# Substitutions in a minibinder against a Sandaracinus amylolyticus STAS/SEC14 protein

The target was a STAS/SEC14 domain-containing protein from Sandaracinus amylolyticus.

Target sequence: MASIRFDDSQFPLVVTEWPDGEITDAELEQWIAKCTAGWPRGRQITLHLGMRATGLTSLQRKRMSEFAKTNERMLAKVIVATAIVADSPVVRGIITAINWLAPPPYAQRVFARRGEAETWLREQLAADRAA

Starting binder: DKLAEARKKELEAIEEGMDPDDPAVKSFLEFAVDVIEKLISDGVELSDEQRELAQLFIDLHEKYEKR

All structures and effects described here came from computation, and none was measured experimentally.

## Leu3 to His, Leu29 to Glu and Glu30 to Leu

This mutant's predicted engagement with the target remained steady, so the starting design stayed the lead. Binder position 3 made no lasting contact with either side chain. Glu29 almost lost the contact Leu29 had with the target's Ile94, and Leu30 replaced a salt bridge to target Arg61 with packing against it. Both changes look costly, so the contacts leave the tie unexplained.

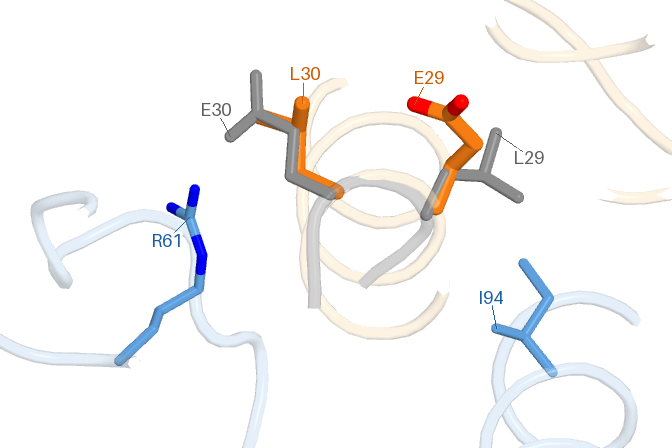
Glu30 to Leu and Leu29 to Glu beside target Arg61 and Ile94, with old side chains gray, new ones orange and target residues blue. Dashes in these pictures mark polar contacts in a single prediction; some don't hold up in repeat predictions, and the text doesn't count them.

## Asp1 to Met

This substitution was predicted to be affinity-neutral and was not kept. Neither residue at the binder's N-terminus touched the target consistently.

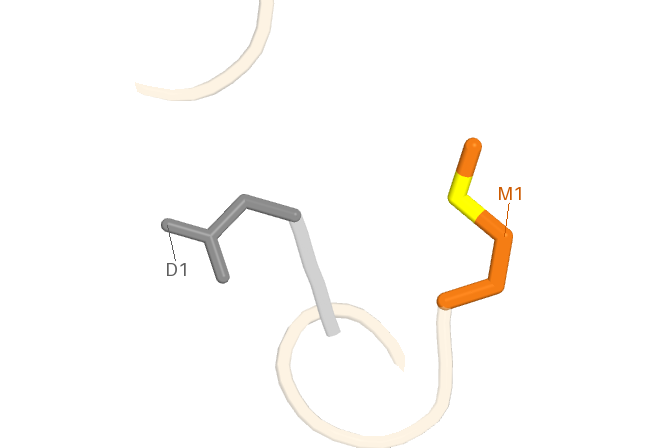
Asp1 to Met, with the old binder overlaid on the new pose and no target residue near enough to draw.

## Asp34 to Glu

With Glu34, the binder's affinity was expected to hold steady. The longer acid, on helix 2, preserved the salt bridge to target Arg61 and added a hydrogen bond to target Ser58. Either carboxylate apparently suited the arginine, and Asp34 stayed.

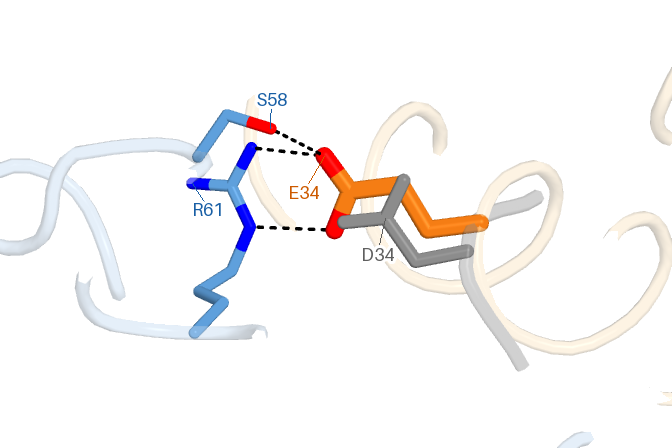
Asp34 to Glu with target Ser58 and Arg61.

## Phe28 to Tyr and Gln50 to Ile

The pair came out level with the current lead in the predictions and was dropped. Binder Phe28 sat against the target's Met51, Arg52, Ala53, Val91, Ile94 and Ile95. Tyr28 kept the larger hydrophobic partners and hydrogen-bonded to the Met51 backbone, but lost Arg52 and Ala53. On binder helix 3, Gln50 had rested on target Trp100, whereas Ile50 only grazed Trp100 and Leu101.

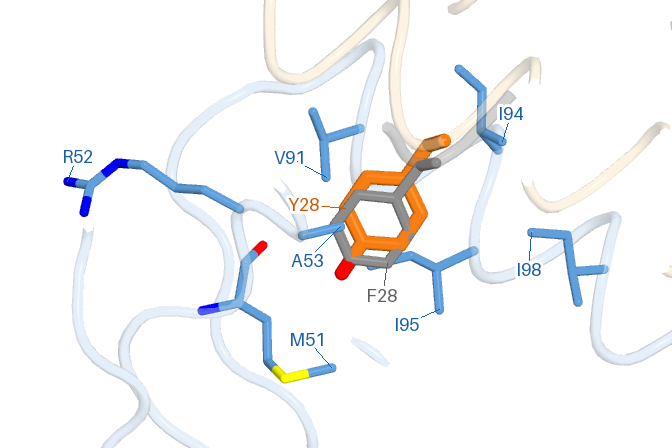
Phe28 to Tyr among target Met51, Arg52, Ala53, Val91, Ile94, Ile95 and Ile98.

## Ala24 to Glu

Modelled engagement was essentially unchanged, and the lead stood. Ala24, early in binder helix 2, had lain against target Arg52. Glu24 formed a salt bridge with that arginine and touched target Val91. Exposed charge pairs often barely repay the cost of shedding water, which may have applied here.

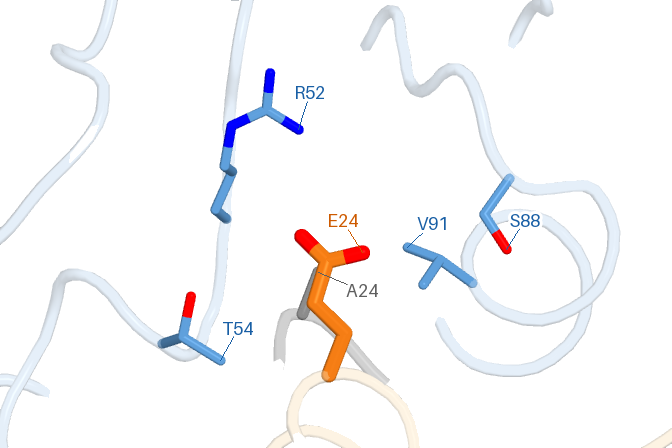
Ala24 to Glu near target Arg52, Thr54, Ser88 and Val91.

## Gln50 to Lys

This substitution was predicted to enhance affinity, and the mutant became the current lead. Gln50 had only packed against target Trp100. Lys50 lay along both Trp100 and Leu101 and hydrogen-bonded to the Trp100 backbone. Lysine's long aliphatic stem and terminal amine probably suited this end of the target helix, where a backbone carbonyl can be exposed. The short, branched isoleucine tried earlier could offer neither the reach nor the hydrogen bond.

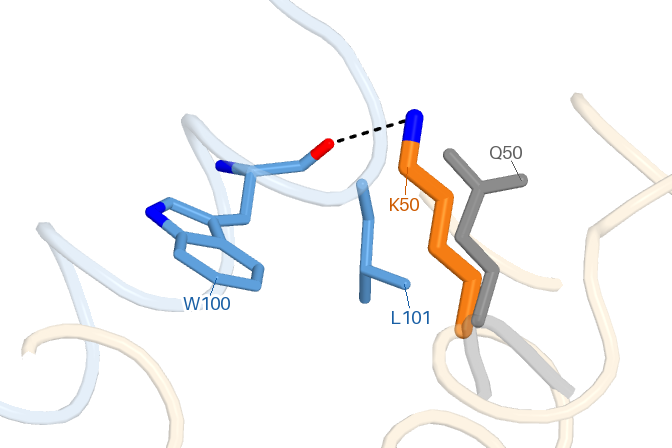
Gln50 to Lys with target Trp100 and Leu101.

## Leu53 to Val

With Val53, the binder's affinity was expected to rise, and this mutant took over as lead. In the Lys50 design, binder Leu53 touched the target's Ala97 and Leu101, while valine touched Trp100 and Leu101. Binder Ala4 also reached Trp100, and binder Leu39 shifted from target Leu101 to Ala102. The smaller side chain may have let the binder settle more comfortably around the tryptophan.

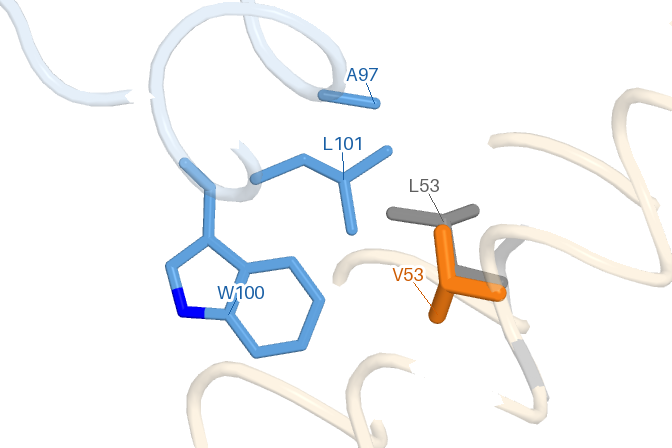
Leu53 to Val beside target Ala97, Trp100 and Leu101.

## Ala24 to Glu and Phe28 to Trp

This mutant was predicted to come out ahead of the current lead, and both substitutions were carried forward. Where Ala24 had only touched target Arg52, Glu24 packed along Arg52, Ala53 and Thr54, hydrogen-bonding to the backbone of the latter two and to the Thr54 side chain. Trp28 kept phenylalanine's contacts with target Val91, Ile94 and Ile95 and exchanged Met51 for Ala53. Binder Phe57 gained target Ile98, while binder Pro23 lost Thr54.

Glu24 alone had been neutral in the starting design, where it paired with Arg52 instead. The larger ring may have helped reposition it, but Trp28 was never tried alone, so the gain belongs to the pair.

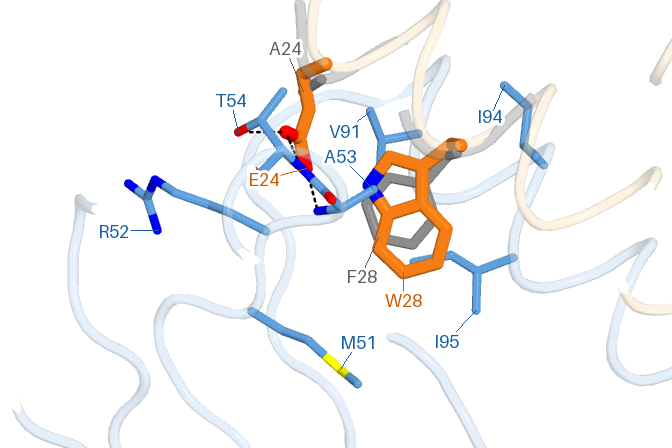
Phe28 to Trp and Ala24 to Glu with target Met51, Arg52, Ala53, Thr54, Val91, Ile94 and Ile95.

## Ala4 to His and Leu11 to Phe

Predicted engagement stayed about the same, and neither helix 1 substitution was kept. His4 lost alanine's contact with target Trp100, while Phe11 spread from target Ala97 onto Thr96 and Trp100. Contacts shifted elsewhere too, with binder Trp28 gaining target Ile98 and Phe57 losing it. Packing seemed to be redistributed more than improved.

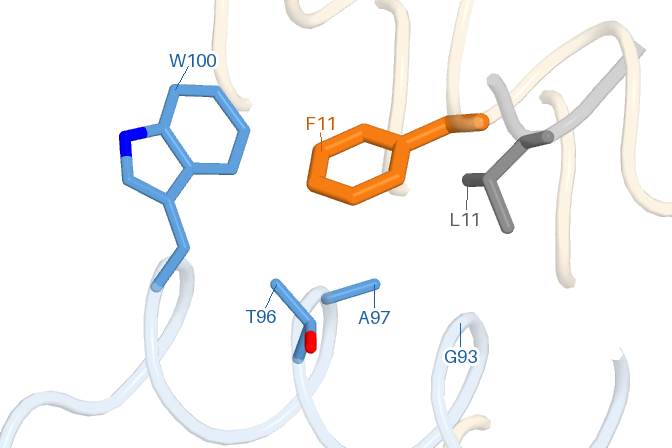
Leu11 to Phe over target Gly93, Thr96, Ala97 and Trp100.

## Ile36 to Val

The prediction was affinity-neutral, so Ile36 stayed. The shorter valine hardly reached target Leu101, but binder Leu39 picked up that contact and may have compensated.

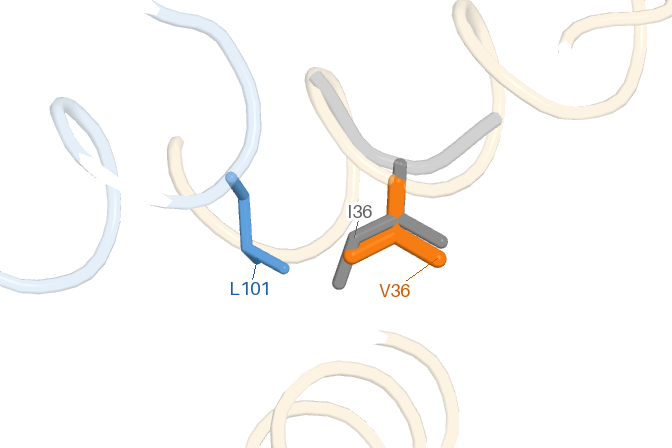
Ile36 to Val next to target Leu101.

## Val25 to Ile and Val35 to Ala

With these substitutions, affinity was expected to hold steady, and the lead was unchanged. Binder Ile25 met target Val90 just as valine had. Ala35 largely gave up valine's contact with target Ile98, and binder Lys38 gained one with target Ser65. The lost bulk appeared dispensable in this combination.

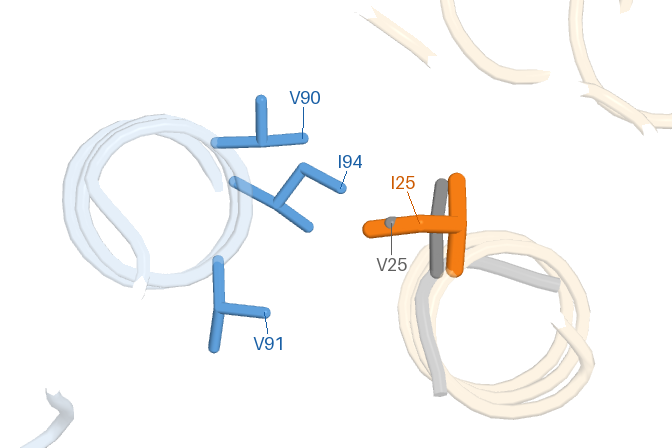
Val25 to Ile near target Val90, Val91 and Ile94.

## Glu24 to Lys, Ser27 to Ala and Phe57 to Glu

This mutant fell far behind the current lead in the predictions and was discarded. Lys24 lost glutamate's hydrogen bonds to target Ala53 and Thr54, as expected when an acceptor becomes a donor. Ala27 kept serine's packing on those same residues. On binder helix 3, Phe57 had covered the target's Ile94, Ala97, Ile98 and Leu101, whereas Glu57 merely brushed Ile94 and Ala97.

Replacing a ring with a charge against this greasy surface was plausibly costly, as was losing the hydrogen bonds, but their shares could not be separated.

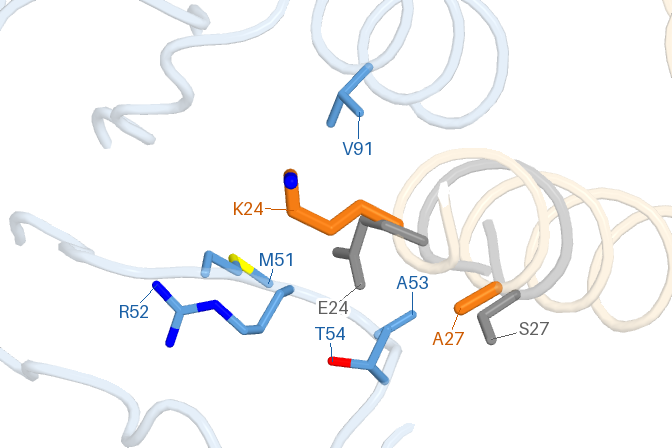
Glu24 to Lys and Ser27 to Ala with target Met51, Arg52, Ala53, Thr54 and Val91.

## Asp19 to Asn

Computed engagement remained steady, and Asp19 was retained. This binder loop position had no stable contact with the target, with or without its charge.

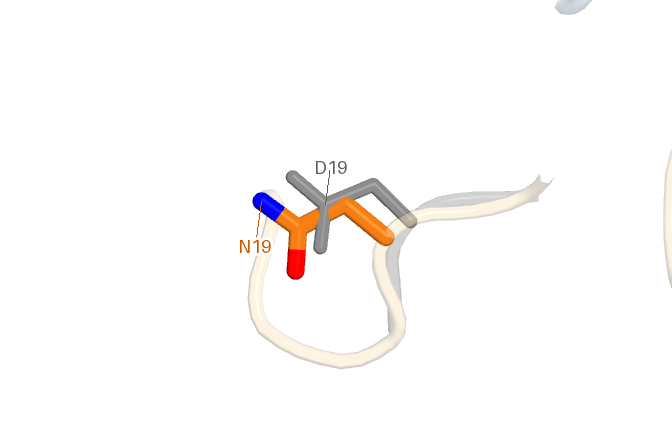
Asp19 to Asn, with no target residue close enough to show.

## Glu10 to Leu

This substitution was predicted to be affinity-neutral and was not adopted. Unlike glutamate, Leu10 reached target Ile94, and binder Ala13 gained target Val90. However, binder Ala4 and Arg7 came away from target Trp100, and Ile14 from Val90. Helix 1 seemed to trade one foothold for another.

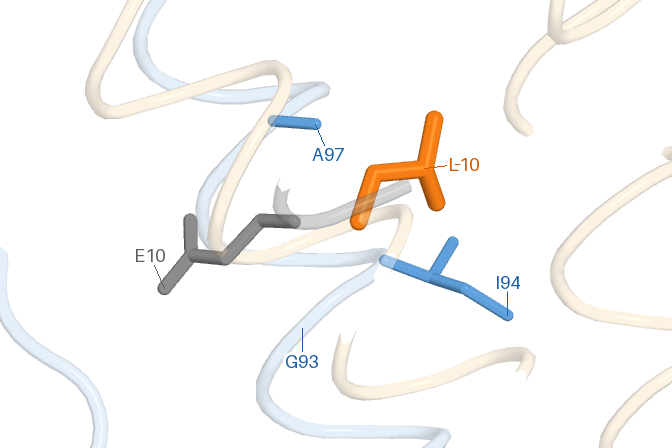
Glu10 to Leu near target Gly93, Ile94 and Ala97.

## Arg7 to Leu

With Leu7, little change in affinity was expected, so Arg7 stayed. Both packed on target Ala97 and Trp100. Leucine added target Thr96, and binder Glu49 gained Trp100. Arginine's hydrocarbon stem was probably already doing much of what leucine could do.

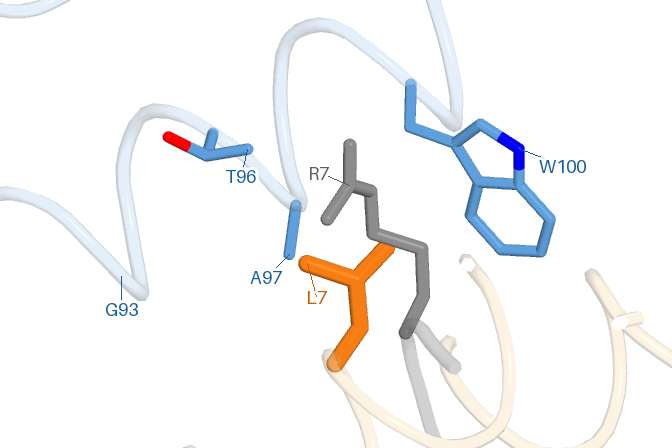
Arg7 to Leu with target Gly93, Thr96, Ala97 and Trp100.

## Leu29 to Ile, Phe31 to Val and Ala32 to Gly

This mutant was predicted to come out ahead and became the current lead, with all three helix 2 substitutions. Ile29 still touched target Ile94, Val31 kept phenylalanine's contacts with target Arg61 and Ile98, and Gly32 nearly lost alanine's contact with Ile98. These contacts do not explain the gain. Less bulk might have eased the fit, although glycine usually destabilizes helices, and no substitution was tested separately.

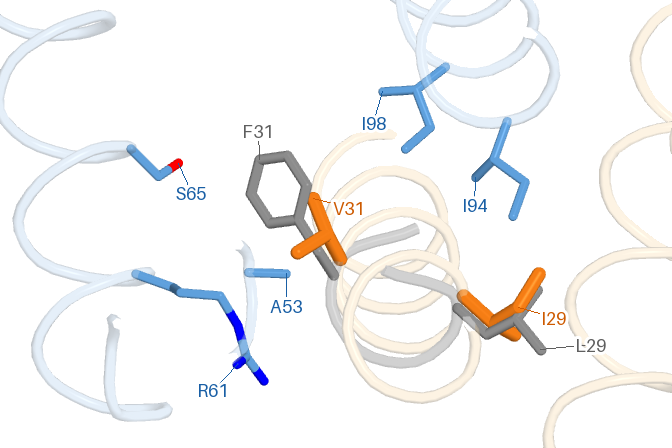
Phe31 to Val and Leu29 to Ile with target Ala53, Arg61, Ser65, Ile94 and Ile98.

## Asp1 to Ser, Asp19 to Asn and Ile36 to Val

Predicted engagement was about the same, and none was kept. Binder positions 1 and 19 again made no steady contact. Val36 withdrew from target Leu101 as before, and binder Leu39 moved onto it from target Ala102. Binder Val35 lost target Ile98.

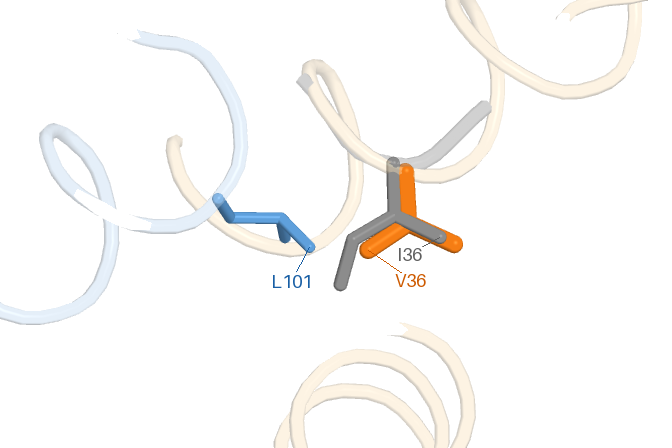
Ile36 to Val beside target Leu101.

## Asp19 to Asn, Asp42 to Glu and Tyr64 to Ile

The combination was computed to be affinity-neutral and was not kept. Binder positions 19 and 64 stayed off the target, and Glu42, like aspartate, only skimmed target Lys69, so the longer acid yielded no salt bridge. Binder Ile14 gained target Gly93, while Val35 lost Ile98.

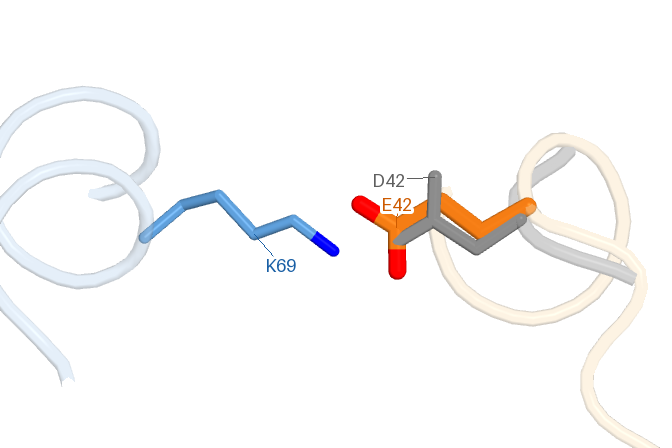
Asp42 to Glu near target Lys69.

## The best design

The best design carried Ala24 to Glu, Phe28 to Trp, Leu29 to Ile, Phe31 to Val, Ala32 to Gly, Gln50 to Lys and Leu53 to Val. It was predicted to be far better than the starting binder, with a confidently modelled interface.

Final binder: DKLAEARKKELEAIEEGMDPDDPEVKSWIEVGVDVIEKLISDGVELSDEKREVAQLFIDLHEKYEKR

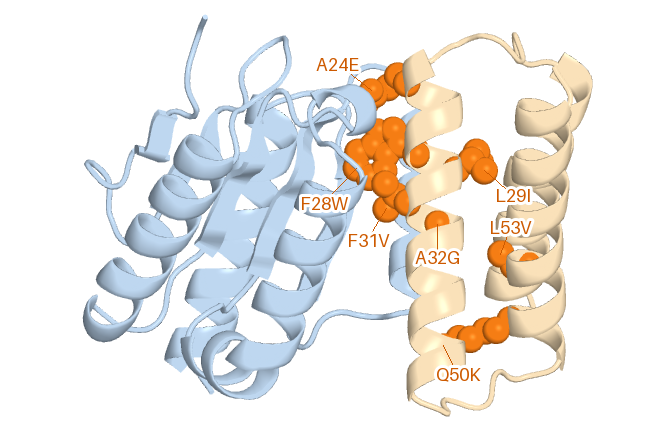
The final complex, with the target pale blue, the binder pale orange and side chains that differ from the start as orange spheres.

## What this target wants from a binder

The predictions favored hydrophobic coverage of the target helix from Val90 to Leu101. Aromatics at binder positions 28 and 57 carried much of it, with Trp28 against the target's Met51, Val91, Ile94 and Ile95, and Phe57 against Ile94, Ala97, Ile98 and Leu101. Around them, more bulk was not generally rewarded. Valine was preferred to leucine at binder position 53, and the trimmed combination of Ile29, Val31 and Gly32 also scored well.

At the edges, the models favored polar side chains that reached the target's backbone: Lys50 to target Trp100, and Glu24, alongside Trp28, to target Ala53 and Thr54. Binder Glu30 and Asp34 paired with target Arg61, although the Glu30 bridge appeared replaceable.

The main thing the predictions argued against was a charge in place of Phe57 combined with a reversed charge at binder position 24, changes seen only together and with Ser27 to Ala. Extra hydrophobic bulk on binder helix 1, and substitutions at positions away from the target, brought no predicted gain.